Client: The target is the sigma-24 subunit of RNA polymerase, RpoE, from Alteromonadales. How does this 74-residue minibinder sit on it?

Target: MDIWDEQLVDEMKQGDHKAFERCYRLISPHIFTVIFRICRNEASSQELLQDTFLDIFEKLHSYSYKQSFLAWAKRIAFNNTLNFIKKHERTRLVDEVEIYQDEIECNLLKQLSDSQLIESLLAKSSKIERLVLWLFIVEEYTHEEIAKLLAKSPSYSKSMISRLLKRIKLSNEVKKNAS

Starting binder: MELTREDLKDILIILYLIQGGDPYRRFLIKEAKEKGKSDEEIKEILEEYKEEQKKRIKYYSNKLANRILKRIKE

Predicted structure:
């Protein structure tokens, strides 16, 4: 199922308020998930979500359809989250970790000791480490793309990912892909 | 058992969906109240969100389980 529709984006560009509301509802949980996983702070994530949508709608005219709308919107979220991390580098905002215990839990995930180890590692990692890991593993950014976003060298994210993956003690295949 | 990069990706997504669910649910309630929604309207919004979250978690959980089971059979 496609989360977004080029027609929906065109309707938004024409000023259709129903299209804006529909877009907001469709992509908001995806953007929030990314922000919260990195920041692990509810109040900050709500603020970042709101700021991100203001930027998305303000920059709507520049969306060129060369990539999916969700991917384009996520990039704005990553930039805002990075700026937030830099601004609050010294404040040490409290990480809020809740595991939603619904009946829809993955039984295999419960039985994997590695998932508990991964969560423990992420809880002890910095916000920038969580951002870089998410960009590389989940969003499949190259080290060069991460370098451009962070204004750092590709070796910066290569070294960080290598250290994080060693701490997770993942298979040799994951280690090879990170280098 | 050794985890691949694809396993790690799915685990991270599942963990993120589970951990972000209650914070986002509370945001939906706050937003709906600010817009003057009734308690019944709020319940409908939360049920829709809960059903969508169930589908996303099930999708990635099944992907992960199937991939791991194939490797065990090999």
């Amino acid at each position: 199922m496609d989360i977004w529709d080029e027609q929906l984006v065109d309707e938004m560009k024409q000023g259709d308020h129903k299209a804006f509301e529909r877009c907001y509802r469709l992509i908001s949980p995806h953007i929030f998930t990314v922000i919260f996983r990195i920041c692990r702070n509810e109040a900050s994530s709500q603020e970042l979500l709101q700021d991100t949508f203001l930027d998305i709608f303000e920059k709507l005219h520049s969306y060129s359809y060369k990539q999916s709308f969700l991917a384009w919107a996520k990039r704005i979220a990553f930039n805002n989250t990075l700026n937030f991390i830099k601004k609050h580098e010294r404040t040490r905002l409290v990480d809020e970790v809740e595991i939603y215990q619904d009946e829809i839990e993955c039984n295999l995930l419960k039985q994997l000791s590695d998932s508990q180890l991964i969560e423990s590692l992420l809880a002890k990692s910095s916000k920038i480490e969580r951002l870089v890991l998410w960009l590389f593993i989940v969003e499949e950014y190259t080290h060069e793309e991460i370098a451009k976003l962070l204004a750092k060298s590709p070796s910066y994210s290569k070294s960080m990912i290598s250290r994080l993956l060693k701490r997770i003690k993942l298979s040799n295949e994951v280690k090879k892909n990170a280098s | 058992m050794e985890l691949t990069r694809e396993d790690l990706k799915d685990i991270l997504i599942i963990l993120y969906l589970i951990q972000g669910g209650d914070p986002y649910r509370r945001f939906l309630i706050k937003e709906a109240k600010e817009k003057g929604k009734s308690d019944e309207e709020i319940k409908e919004i939360l049920e829709e969100y809960k059903e969508e979250q169930k589908k996303r978690i099930k999708y990635y959980s099944n992907k992960l389980a199937n991939r791991i089971l194939k490797r065990i059979k090999e």

Consultant: All structures and binding changes here are computed predictions, not laboratory measurements. The binder's first helix makes most of the interface. Its L8, I11 and L12 cover a hydrophobic patch around target I118, L133, I137 and V138. Further along, its Q19 hydrogen-bonds to target R37 and E119, and its P23 and Y24 rest on target F32. Each mutant is compared with the reference, the best design so far.

Client: Describe how I18Y/E31Q binds. Binder I18 touches target I99, Y100 and L109, and E31 hydrogen-bonds to the target's Y24.

Consultant: It is predicted to bind more weakly than the reference. Q31 keeps the hydrogen bond, while Y18 trades its packing for a bond to the backbone of target C106. That lost packing may be the cost.

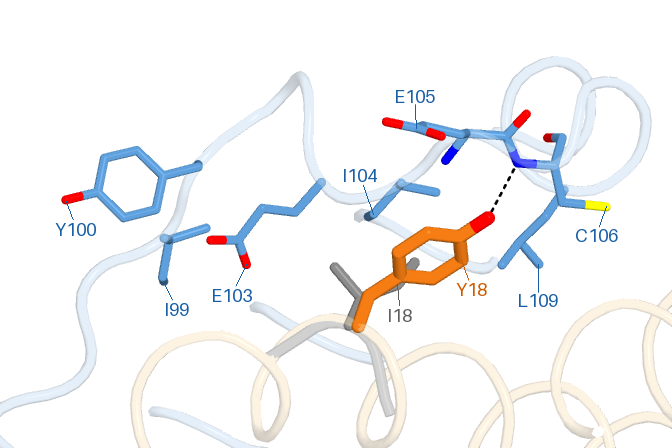
I18Y near target I99, Y100, C106 and L109, with the old side chain gray, the new one orange and target residues blue. Here and below, any dashes link polar atoms that lie close in one sampled model; a bond that most other predictions lack is treated as absent in the text.

Client: Is Q19A/K63S a better binder? Q19 bridges target R37 and E119, and K63 has no lasting contact.

Consultant: No, the two are predicted to be on par, so the reference stays. A19 loses the hydrogen bonds but rests against target R37. Those bonds may add little, perhaps because water can replace them.

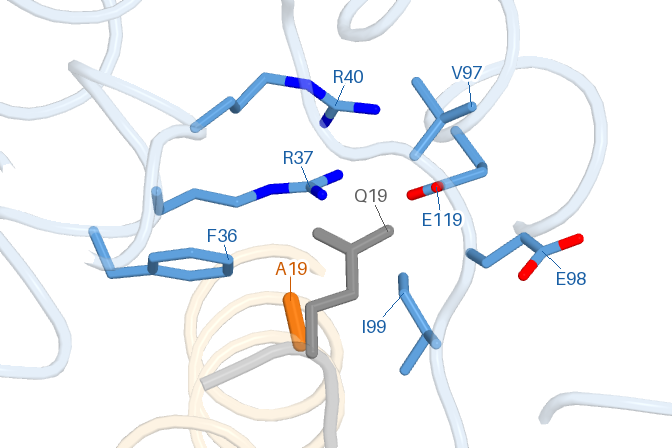
Q19A beside target R37 and E119.

Client: Is L8Y/L12R an improvement? L8 touches target I118 and I137, and L12 touches L122, L133, I137 and V138.

Consultant: No, a large predicted regression. The mutant cannot be placed reliably, so its contacts are unknown. Burying a charge and a bulkier, partly polar ring in a hydrophobic patch is probably costly.

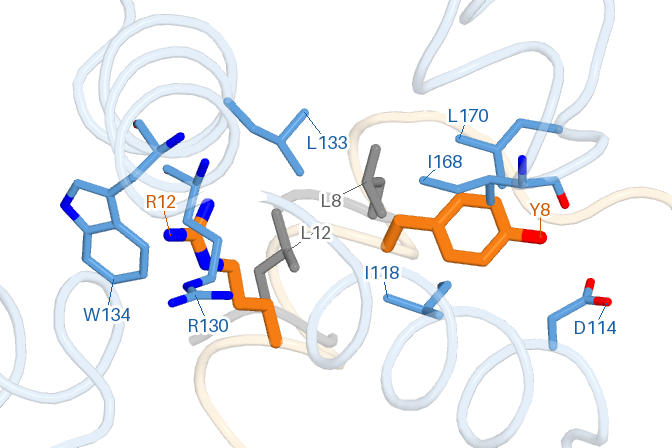
L8Y/L12R laid onto the earlier pose, near target I118, L133 and W134.

Client: Does L8F/Q19N make it stick better? L8 lies in that patch, and Q19 bonds to target R37 and E119.

Consultant: No, predicted binding gets worse. F8 additionally reaches target L133, L165 and I168, while N19 keeps only the E119 bond. Since alanine seems tolerated at 19, I suspect the ring fits poorly despite touching more.

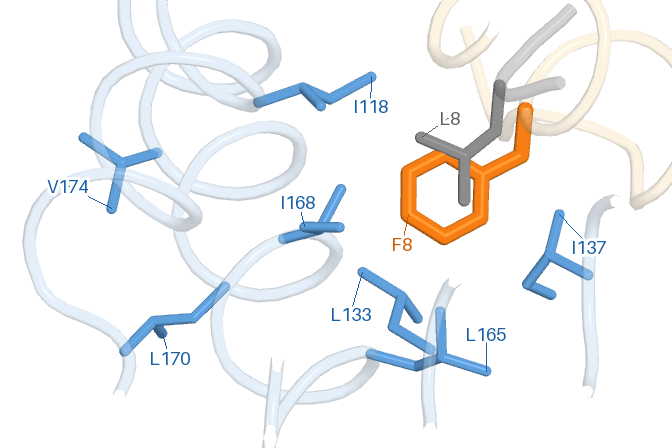
L8F among target I118, L133, I137, L165 and I168.

Client: How does L15Q/D22P compare? L15 touches target I118, and D22 sits close to target E98.

Consultant: It is predicted to bind more tightly and becomes the reference. Q15 hydrogen-bonds to target R37 and the S115 backbone. P22 has no stable contact but removes a negative charge beside E98. New bonds, reduced repulsion or both could be responsible.

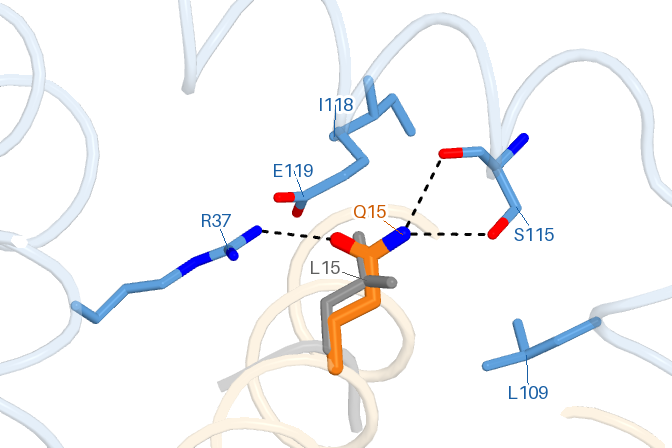
L15Q near target R37, S115 and I118.

Client: Is L17N/F27L the better binder? L17 has no regular partner, and F27 lies against target Q46 and L49.

Consultant: Yes, it is predicted to be better, and both substitutions carry forward. L27 touches target F32 and Q46, while N17 stays unengaged. Target D102 now meets binder P22 and forms a salt bridge with binder R25. The smaller leucine may let this stretch settle more comfortably.

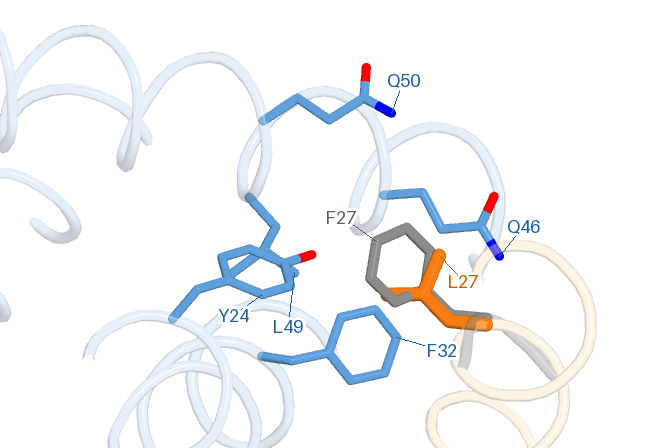
F27L beside target F32, Q46 and L49.

Client: Does I11L/L64F represent an improvement? I11 contacts target L109, S115 and I118, and L64, on the second helix, contacts L108.

Consultant: No, a predicted regression. L11 meets target D114 and I118, and F64 only grazes D114. The salt bridge from binder K50 to target E103 also disappears. Both positions remain hydrophobic, so shape probably matters.

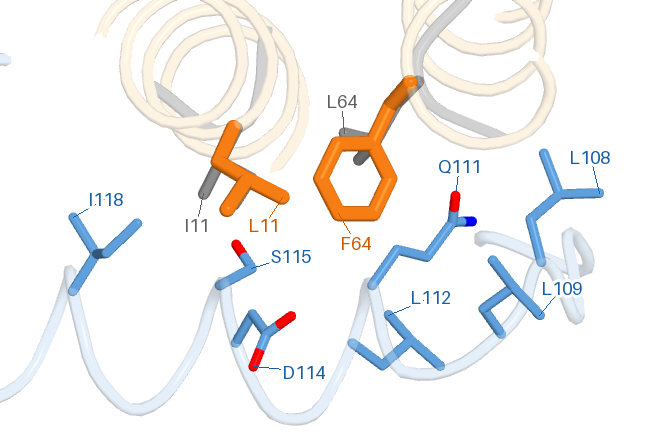
I11L/L64F near target L108, D114 and I118.

Client: Does Y24L/K50F help it stick? Binder Y24 hydrogen-bonds to target S28 and covers P29 and F32, while K50 pairs with target E103 and touches I104.

Consultant: No, it worsens computed binding. L24 still touches P29 and F32 but has no hydroxyl to offer S28, and F50 finds no partner. Either lost polar interaction could explain it.

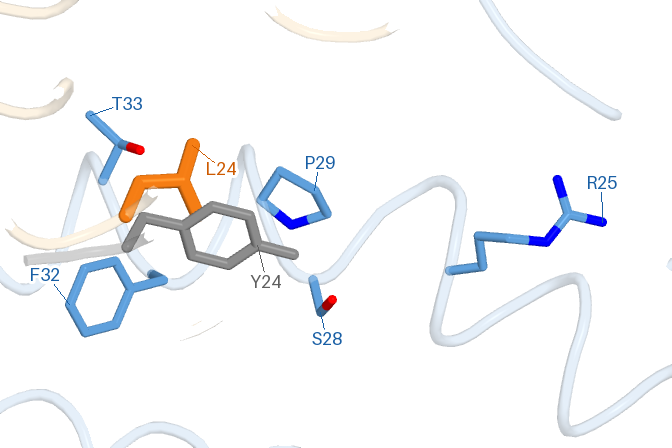
Binder Y24L beside target S28, P29 and F32.

Client: Describe I13T/G20M. I13 rests on target V138, and G20 just brushes F32, T33 and F36.

Consultant: It is expected to bind more weakly than the reference. T13 loses its contact, M20 lies against target P29 and T33, and binder R56 stops packing against target H30. The long methionine may crowd the interface, or the isoleucine may be missed.

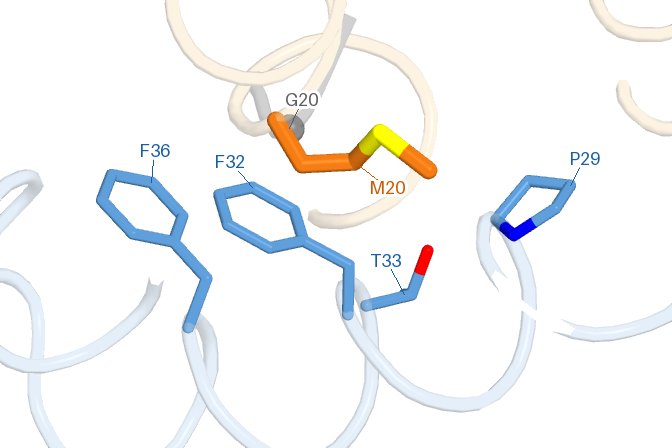
G20M near target P29, F32, T33 and F36.

Client: Is R26H/K30R a better binder? R26 forms a salt bridge with target E42, and K30 skims Q46.

Consultant: No, it is predicted to be far poorer, with no dependable binding arrangement. Histidine is shorter and mostly uncharged, so it would probably lose the salt bridge, though K30R may contribute too.

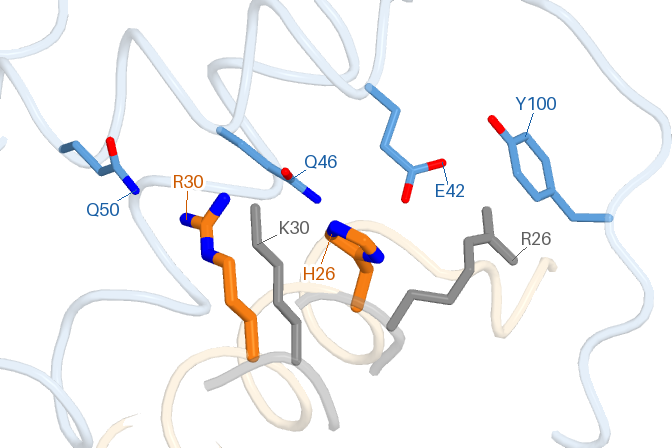
R26H/K30R laid onto the earlier pose, near target E42 and Q46.

Client: Is L3I/Y16R an improvement? L3, in the opening loop, touches target D114, and Y16 touches V34, R37 and W134.

Consultant: No, a large regression in the prediction, which leaves the binder's position uncertain. An arginine at 16 would sit beside target R37, making charge repulsion a plausible cause.

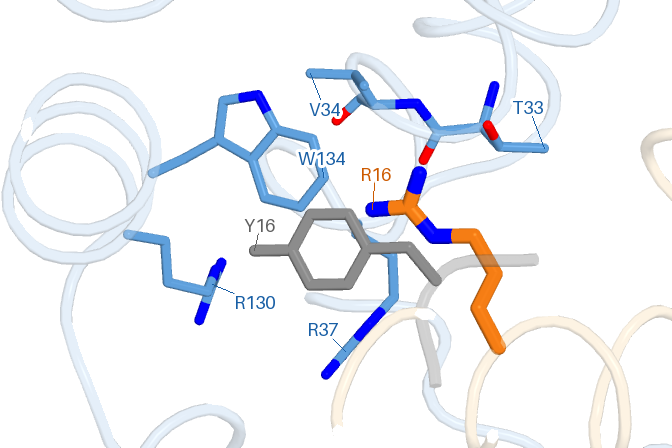
Y16R laid onto the earlier pose, near target V34, R37 and W134.

Client: Does Q15L/I18Q make it stick better? Q15 bonds to the backbone of target S115, and I18 now lightly contacts the region from D102 to C106.

Consultant: No, modelled binding is much worse. The binder adopts a different pose, with L15 on the target's Y24 and Q18 unengaged. The starting design holds the usual pose with L15, so I18Q or the combination may be responsible.

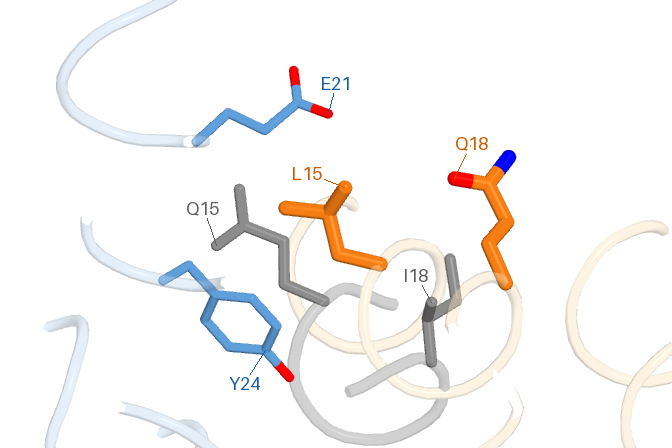
Q15L/I18Q near target E21 and Y24, with the old binder laid onto the new pose.

Client: How does K9R/Y16S bind? K9 touches target V138 and pairs with E140, while Y16 lies against V34, R37 and W134.

Consultant: More tightly, by prediction, making it the new reference. R9 keeps the lysine's contacts and adds target I137. S16 still touches R37 and W134. The gain could reflect arginine's extra packing or less crowding at 16.

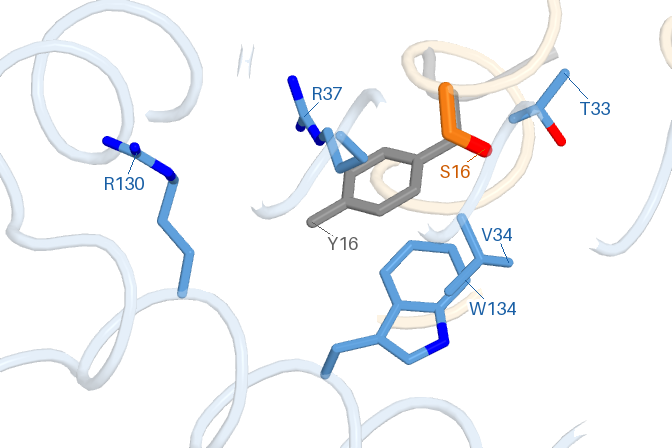
Y16S beside target V34, R37 and W134.

Client: Is S16A/G20A a better binder? S16 contacts target R37 and W134, and G20 hardly reaches F32, T33 and F36.

Consultant: Yes, it is predicted to be better and takes over as the reference. A16 keeps both contacts, A20 settles against F32 and T33, and binder Q19 gains target V97. Alanine favors helices more than serine or glycine does, so it may steady the helix while filling small spaces.

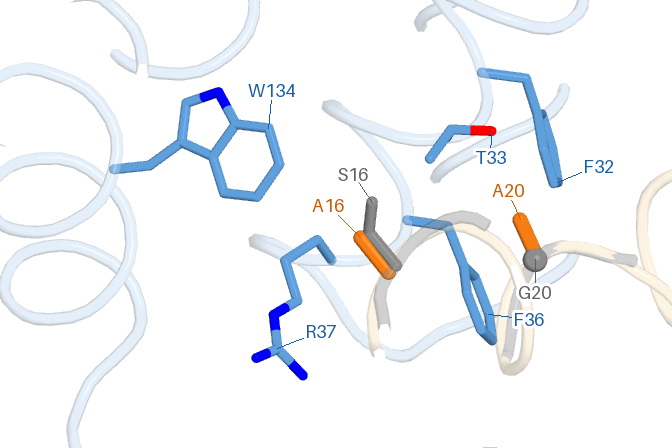
S16A/G20A near target F32, T33, R37 and W134.

Client: Does M1Y/L12K represent an improvement? M1 grazes target K176, and L12 sits among L133, W134, I137 and V138.

Consultant: No, a computed regression. Y1 only brushes target L112. K12 keeps the hydrophobic neighbors but brings a positive charge among them, close to target R37, which is probably unfavorable.

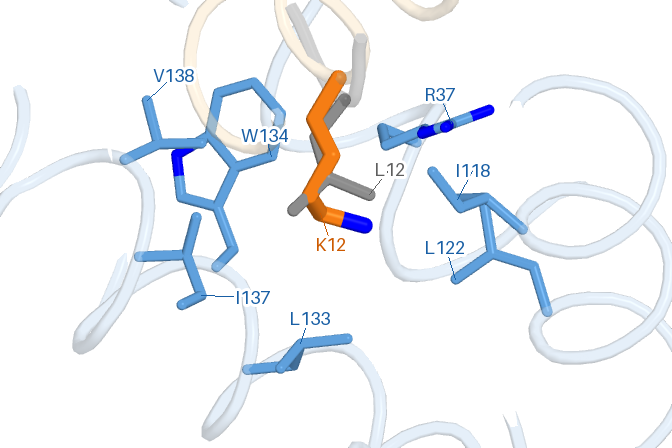
L12K among target R37, L133, W134, I137 and V138.

Client: Does R5Q/A65S help it stick? R5 bonds to the backbone of target F136 and touches F136 and I137, while A65 has no consistent contact.

Consultant: No, predicted binding stays roughly where it is, and the reference is unchanged. Q5 keeps only I137, and S65 skims target L108. Binder R9 gains a hydrogen bond to the backbone of target V138, which may compensate.

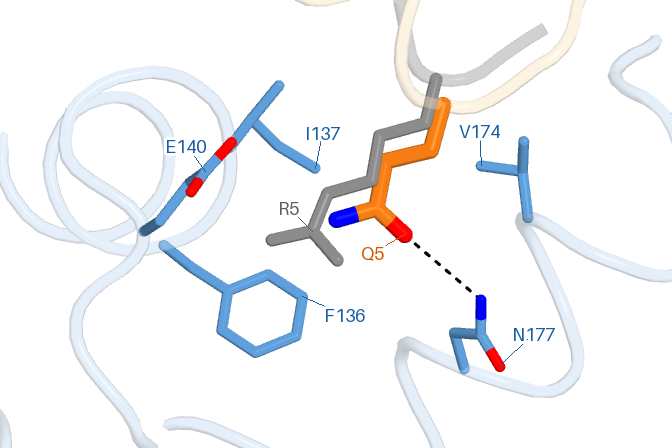
R5Q beside target F136, I137 and E140.

Client: Which design is best overall?

Consultant: The one carrying K9R/L15Q/Y16A/L17N/G20A/D22P/F27L. It is predicted to bind far better than the start, with a confidently modelled interface.

Final binder: MELTREDLRDILIIQANIQAGPPYRRLLIKEAKEKGKSDEEIKEILEEYKEEQKKRIKYYSNKLANRILKRIKE

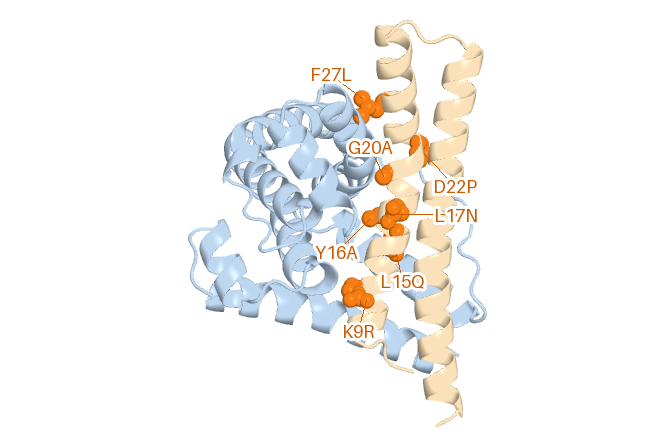
The final complex, with the target pale blue, the binder pale orange and side chains that differ from the start as orange spheres.

Client: What does this target want from a binder?

Consultant: Since the substitutions come in pairs, individual preferences are inferences. The predictions favor a helix with aliphatic L8, I11, L12 and I13 against the target patch around I118, L133, I137 and V138, and R9 pairing with target E140 at its edge. In the middle, they favor polar Q15 for target R37 and S115, and small alanines at 16 and 20, facing target W134 and F32 respectively. Further along, they favor uncharged P22 beside target E98, binder Y24 bonding to target S28, positive R26 by target E42 and leucine at 27. Binder positions 5 and 19 appear more forgiving.

They argue against positive charge at binder positions 12 or 16, near target R37, as well as aromatic rings at 8, a long side chain at 20 and more polar replacements for I13 or I18.